Scientist: The target is a Knr4/Smi1-like domain-containing protein from Bacteroidota: MGFINRNEPPAANEIALFLDTVSFSVPQDFLDFYTRTNGADVSSEEYYAVLWPLTEMVQLNAGYEVEVYVPGFFLFGSNGGDAAFAMERTTGRIFEMPFIDMWEGEGILIADSFDAFLELMMMENKETVKEILKSLGK

The starting nanobody, numbered sequentially rather than by an antibody scheme, is: DVQLQASGGGSVQAGGSLRLSCVASQNIQGFYFIGWYRQVPGSQRERVALIQGENPLYAGSVEGRFTISRDNAKNSIYLQMNNLKPEDSAVYYCRAFSTTYYWGQGTQVTVSS

Predicted complex (target, then binder):
């Protein structure tokens, strides 16, 4: 459990190009992760997450027309099924967002930061998962 | 360059059925997704159904009534639309995405009450 697959770090210029492409202030914990790992697969009993490489991330946000449907968000991964993981651009909070009925009202807050999101995705203790989700406003 | 052609639209009474077809000019089996969109003039376009890899996904407004399928041998995808409602009236588009979008002309679906 935990990281099933970890990509190599990005090339030195890939972070700079990513930051030049996106139009919002990217949180430092997200950048710290991607400096060392250009995407990964993460799993536990409760969760599965695909974290996209930076170039695919940019392409997929264009492909799902995120700027049209949910302009306050940026997608960085998938649960391997019908939902994306989205970062709220203004706060860095992490939501689970459906790919097809994509709008703000269908987003589910699952973490206050990217590091908290990673901790949740790798959490094996079901009672701790329930407590974390409860503290986010359920 | 991939060409997509949608067909099968028409007029039908509420409760009726239609089957839309979309034929690609070449293999689309490696694309991030392919599917059906619809748009009423003056409104934002809506994703209706997608195939992401092997997984079909549906908008809540059509789930249980519409079925997307793919025939890789014919480079085609289909949308079976059952129990149609006036709210389903729109121009339906077939679109695919890899590094860029591919789409063609839409087909009109008109559902009368």
């Amino acid at each position: 459990m935990g990281f099933i697959n970890r990509n190599e770090p990005p090339a030195a210029n890939e972070i700079a190009l990513f930051l030049d492409t996106v139009s919002f202030s990217v949180p430092q914990d997200f950048l710290d992760f991607y400096t060392r790992t250009n995407g990964a697969d993460v799993s536990s009993e409760e969760y599965y997450a695909v974290l996209w490489p930076l170039t695919e991330m940019v392409q997929l946000n264009a492909g799902y027309e995120v700027e049209v449907y949910v302009p306050g968000f940026f997608l960085f991964g998938s649960n391997g099924g019908d939902a994306a993981f989205a970062m709220e651009r203004t706060t860095g909070r992490i939501f689970e967002m459906p790919f097809i009925d994509m709008w703000e009202g269908e987003g589910i807050l699952i973490a206050d930061s990217f590091d908290a999101f990673l901790e949740l995705m790798m959490m094996e203790n079901k009672e701790t998962v329930k407590e974390i989700l409860k503290s986010l406003g359920k | 360059d991939v060409q997509l052609q949608a067909s099968g639209g028409g007029s039908v009474q509420a409760g009726g059925s239609l089957r839309l077809s979309c034929v690609a000019s070449q293999n689309i089996q490696g694309f991030y997704f392919i599917g059906w969109y619809r748009q009423v003039p003056g409104s934002q376009r809506e994703r209706v159904a997608l195939i992401q890899g092997e997984n079909p996904l549906y908008a809540g407004s059509v789930e249980g009534r519409f079925t997307i399928s793919r025939d890789n041998a014919k480079n085609s995808i289909y949308l079976q639309m059952n129990n149609l409602k006036p709210e389903d009236s729109a121009v339906y588009y077939c679109r695919a995405f890899s590094t860029t979008y591919y789409w063609g002309q839409g087909t009109q679906v008109t559902v009368s009450s």

Colleague: All structures and binding outcomes here are computer predictions, not measurements.

Scientist: The first trial is p.Tyr32Leu in the binder's CDR1, where tyrosine rests against target Leu60. What happens?

Colleague: Predicted affinity falls, so the starting design remains the baseline. Leucine reaches target Gln59 and Leu60, but binder Gln44 loses its hydrogen bond to the backbone of target Val68. That distant loss may offset the added packing.

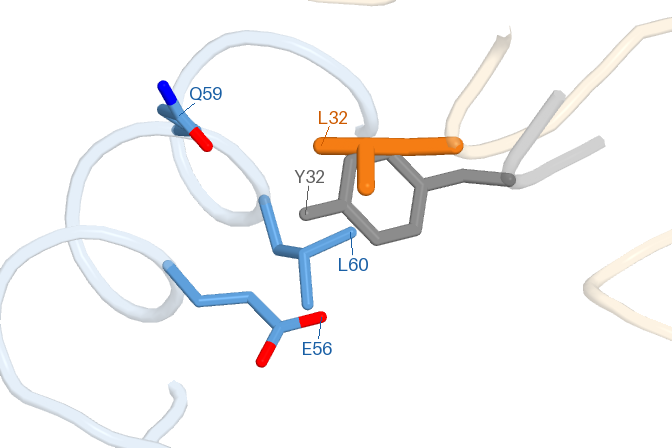
The p.Tyr32Leu replacement near target Glu56, Gln59 and Leu60, with the old side chain gray, the new one orange and target residues blue. Each close-up shows one of several predicted models, with close polar atoms joined by dashes; some don't hold up in repeat predictions, and the text doesn't count them.

Scientist: What about p.Gln52Glu with p.Tyr101His? In CDR2, Gln52 hydrogen-bonds to target Tyr64 and lies against it and Phe99. In CDR3, Tyr101 bonds to target Gly63's backbone and touches Gly63 and Glu65.

Colleague: The pair ranks lower and is dropped. No reliable pose emerges, so neither replacement can be singled out.

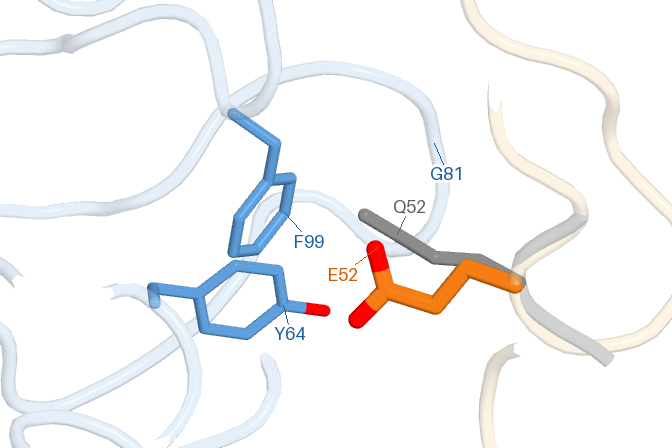
The p.Gln52Glu replacement, overlaid on the earlier pose, near target Tyr64, Gly81 and Phe99.

Scientist: And p.Gln52Trp, replacing that same glutamine beside target Tyr64 and Phe99?

Colleague: It is predicted to diminish binding sharply. The placement is uncertain, but tryptophan may be too bulky to fit there and preserve the hydrogen bond.

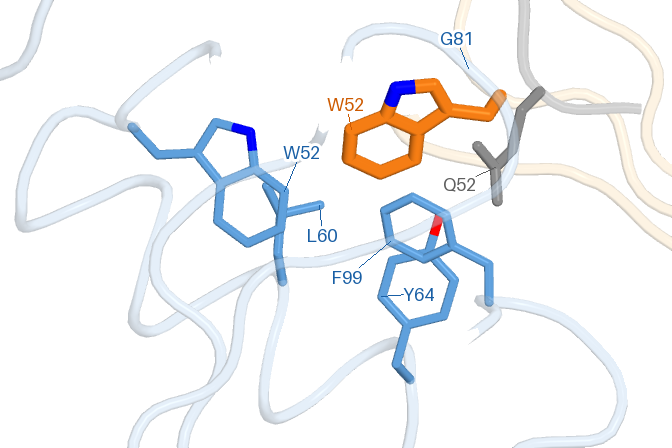
The binder's p.Gln52Trp replacement near the target's Trp52, Leu60, Tyr64, Gly81 and Phe99.

Scientist: Next come p.Leu57Phe and p.Tyr58Gly in CDR2. Leu57 contacts target Asp82, while Tyr58 only grazes target Ile100 and Asp101.

Colleague: Predicted affinity decreases greatly, and no trustworthy pose results. Phenylalanine might crowd the interface, or glycine might loosen the binder's backbone, but this trial cannot separate the two.

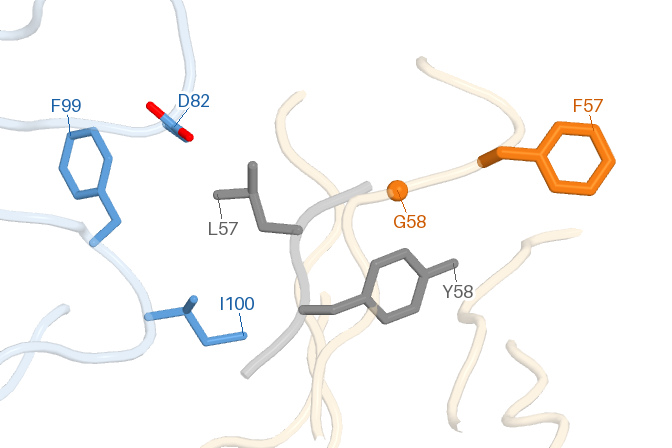
The p.Leu57Phe and p.Tyr58Gly replacements, overlaid on the earlier pose, near target Asp82, Phe99 and Ile100.

Scientist: How does p.Tyr101His fare alone, replacing the ring that meets target Gly63 and Glu65?

Colleague: It ranks about level, so the baseline stays. Histidine only brushes target Ala62 and Glu65, and binder Arg45 loses its salt bridge to Glu65. Extra packing by binder Tyr32, Leu50 and Leu57 may compensate. This suggests the earlier pair suffered from Glu52 or from the combination.

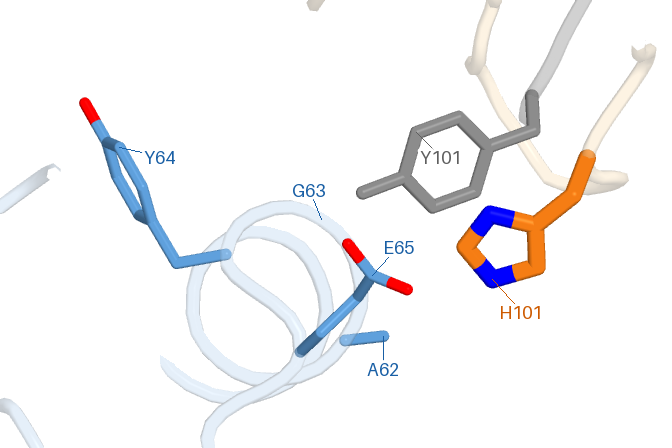
The p.Tyr101His replacement near target Ala62, Gly63, Tyr64 and Glu65.

Scientist: Back in CDR1, Phe33 sits against target Gly63 and Tyr64. What does p.Phe33Met do?

Colleague: It is predicted to boost binding and becomes the baseline. Methionine keeps those contacts and adds target Leu60, perhaps because a flexible hydrophobic chain follows this helix better than a rigid ring.

Other contacts shift too. Binder Tyr37 gains a hydrogen bond to target Glu65, and binder Arg47 gains one to target Ile100's backbone. Binder Tyr32 switches from target Leu60 to Gln59, while binder Gln44 loses its Val68 bond and Tyr69 contact.

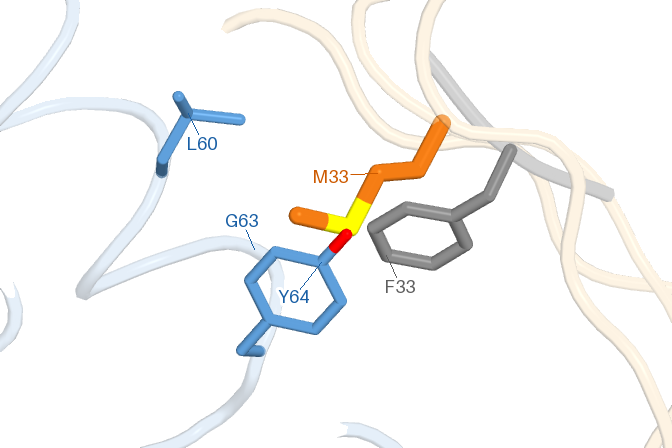
The p.Phe33Met replacement near target Leu60, Gly63 and Tyr64.

Scientist: With Met33 in place, what about p.Gln52Glu and p.Asn55Arg? Gln52 now lies against target Leu60 and Tyr64, and CDR2's Asn55 hydrogen-bonds to target Gly81's backbone.

Colleague: Predicted affinity rises, and both join the baseline. Glu52 keeps the packing and adds a hydrogen bond to Tyr64, whose hydroxyl is a good partner for a carboxylate. Arg55 retains the Gly81 bond and may balance the new negative charge. Neither earns the credit alone, and the contrast with the earlier Glu52 pair suggests that context matters.

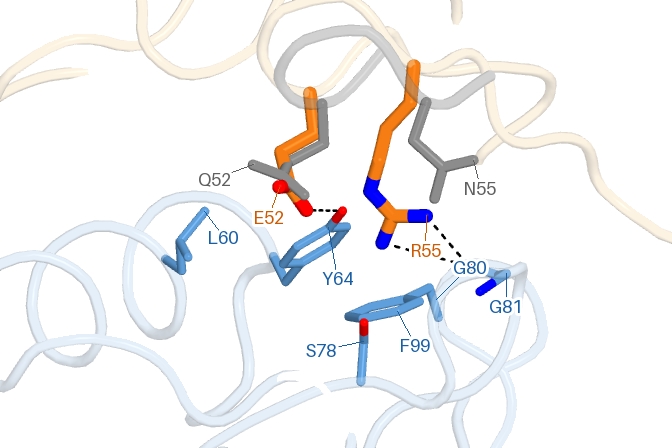
The p.Gln52Glu and p.Asn55Arg replacements near target Leu60, Tyr64, Ser78, Gly80, Gly81 and Phe99.

Scientist: Then p.Tyr32Leu returns, with the tyrosine now touching target Gln59. How does it compare?

Colleague: It comes out ahead in the prediction and is carried forward. Leucine contacts both Gln59 and target Leu60, restoring a hydrophobic contact the tyrosine no longer makes. In the starting design, tyrosine already reaches Leu60 and the binder still has its Gln44 bond to lose, which may explain the opposite result there.

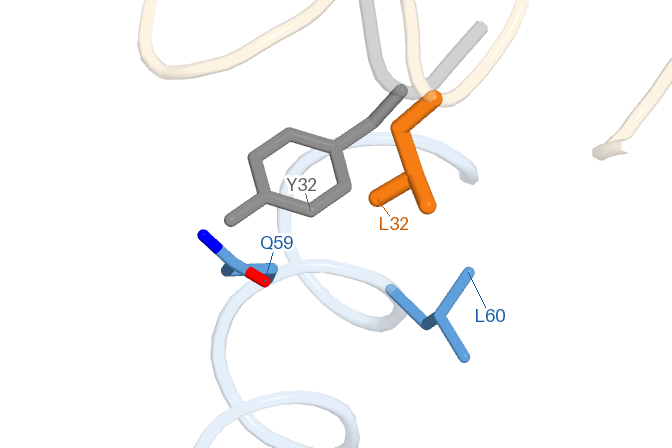
The p.Tyr32Leu replacement near target Gln59 and Leu60.

Scientist: Consider p.Ala59Tyr with p.Arg95Gln. CDR2's Ala59 just skims target Ile100 and Asp101, and CDR3's Arg95 hydrogen-bonds to target Gly63's backbone.

Colleague: That variant ranks far lower and has no dependable pose. Tyrosine may not fit in alanine's space, and glutamine lacks arginine's reach and charge. Either or both could be responsible.

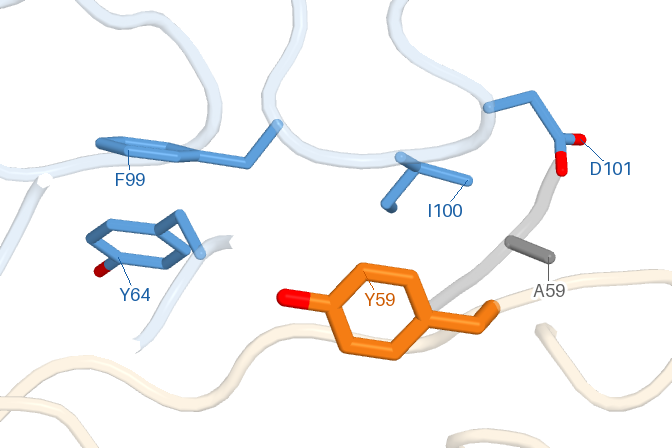
The p.Ala59Tyr replacement near target Tyr64, Phe99, Ile100 and Asp101.

Scientist: What about p.Pro56Tyr, at a CDR2 proline with no consistent target contact?

Colleague: Predicted affinity is essentially unchanged, so proline stays. Tyrosine scarcely reaches target Asp82. Binder Arg55 adds contacts with target Ser78 and Phe99, and binder Arg45's backbone bonds to target Tyr69, yet these bring no clear benefit.

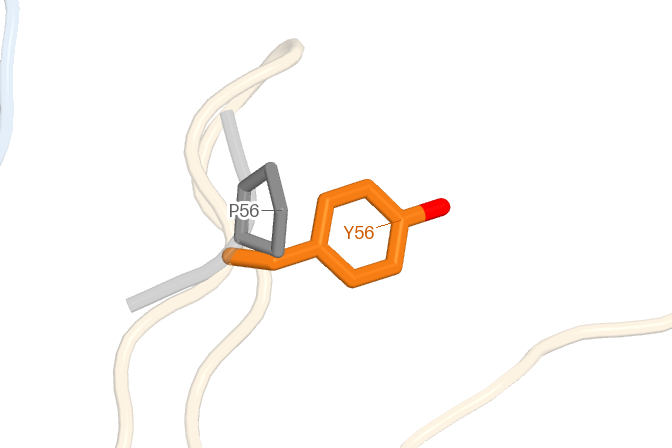
The p.Pro56Tyr replacement, with no target residue close enough to draw.

Scientist: And p.Ile34Leu in CDR1, where isoleucine has no lasting hold on the target?

Colleague: The two designs come out even in the prediction, and the baseline stands. Leucine makes no stable contact either, so the similar side chain is probably tolerated, although binder Met33 slips off target Leu60.

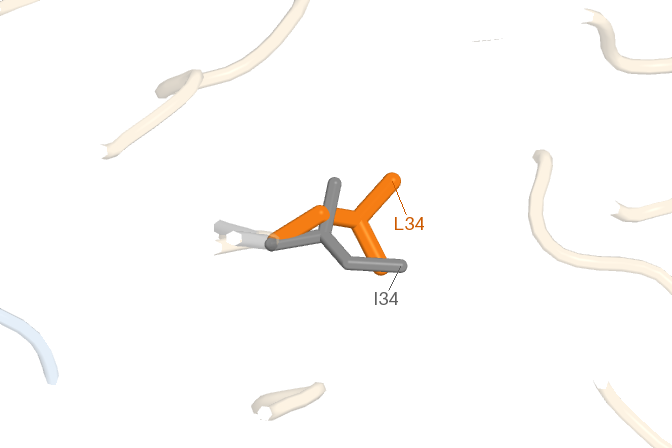
The p.Ile34Leu replacement, with no target residue near enough to show.

Scientist: Suppose p.Glu54Gln accompanies p.Pro56Tyr. Neither original CDR2 residue regularly touches the target.

Colleague: The ranking hardly moves, and neither is kept. Both new residues stay clear of the target, which probably explains it. Binder Arg55 again reaches target Ser78 and Phe99, and binder Arg95 forms a salt bridge with target Glu65, without evident gain.

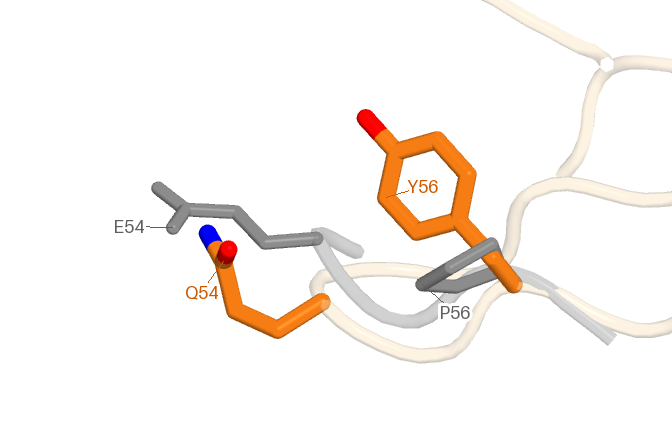
The p.Glu54Gln and p.Pro56Tyr replacements, with no target residue within drawing range.

Scientist: Binder Leu57 now nestles among target Tyr64, Asp82, Phe99 and Ile100. What follows from p.Leu57Gln?

Colleague: Predicted affinity decreases, so leucine remains. Glutamine hydrogen-bonds to Tyr64 and still touches Phe99 and Ile100, but loses the packing against Tyr64 and Asp82. The new bond probably cannot repay the cost of putting a polar amide in a largely hydrophobic patch.

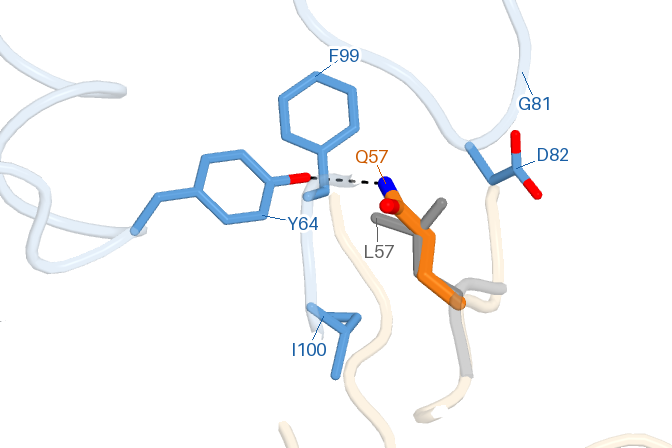
The p.Leu57Gln replacement near target Tyr64, Gly81, Asp82, Phe99 and Ile100.

Scientist: How about p.Gly30Asn in CDR1, where glycine has no regular target partner?

Colleague: The prediction shows no real change, and glycine stays. Asparagine finds no partner either, and the salt bridge between binder Arg95 and target Glu65 reappears to little effect.

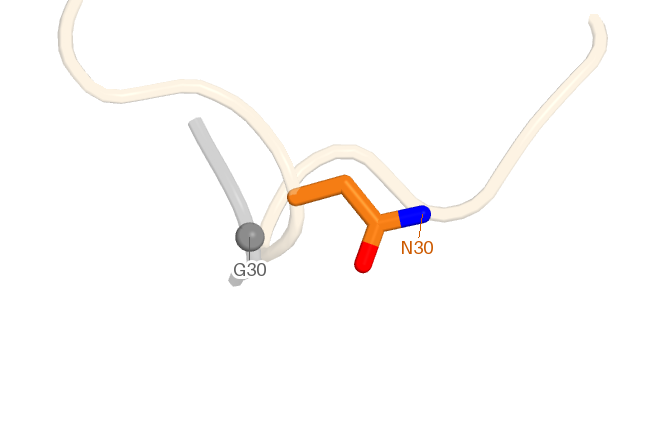
The p.Gly30Asn replacement, with no target residue close enough to draw.

Scientist: And p.Gly30Ser, at that same unengaged glycine?

Colleague: It ranks alongside the baseline and is not adopted. Serine also stays off the target, and the same salt bridge appears. This position seems to tolerate small polar residues.

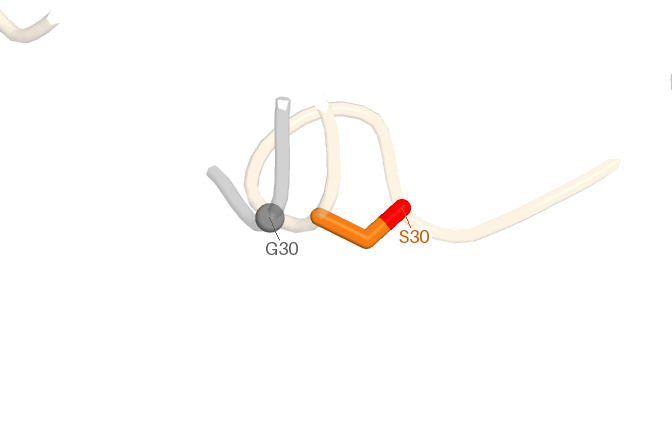
The p.Gly30Ser replacement, with no target residue near enough to show.

Scientist: Which design is best overall?

Colleague: The one carrying p.Tyr32Leu, p.Phe33Met, p.Gln52Glu and p.Asn55Arg. It ranks far above the start, with a confidently predicted interface. Its sequence is: DVQLQASGGGSVQAGGSLRLSCVASQNIQGFLMIGWYRQVPGSQRERVALIEGERPLYAGSVEGRFTISRDNAKNSIYLQMNNLKPEDSAVYYCRAFSTTYYWGQGTQVTVSS

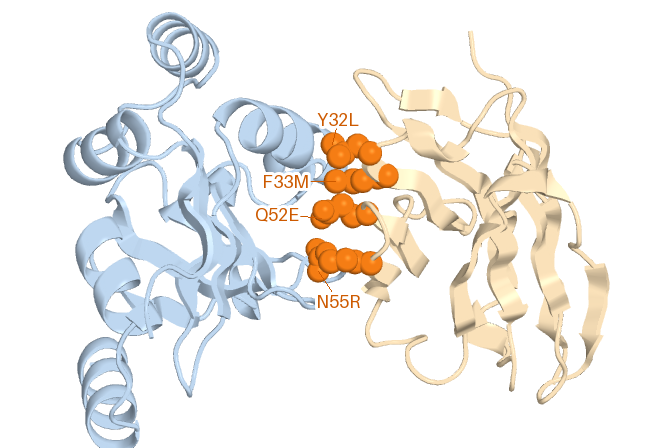
The whole final complex, with the target pale blue, the binder pale orange and the side chains that differ from the start as orange spheres.

Scientist: So what does this target want from a binder?

Colleague: The predictions favor nonaromatic hydrophobic side chains on the helix spanning target Gln59 to Tyr64: methionine at binder position 33 and, in the final context, leucine at 32. Binder Leu50 and Leu57 supply hydrophobic packing against target Tyr64 and Ile100, while binder Phe97 covers target Ala62 and Gly63.

Polar contacts complete the modelled interface. Binder Glu52, favored together with Arg55, bonds to target Tyr64, and binder Tyr37 bonds to target Glu65. Binder arginines reach the target's backbone: Arg47 at Tyr64, Phe99 and Ile100, Arg55 at Gly81, and Arg95 at Gly63. Several of these residues are never varied alone, so their importance is inferred from structure.

The predictions discourage tryptophan at binder position 52, glutamine at 57, and the pairs Phe57 with Gly58 and Tyr59 with Gln95. The replacements tried at binder positions 30, 34, 54 and 56, which make little or no target contact, offer no predicted gain.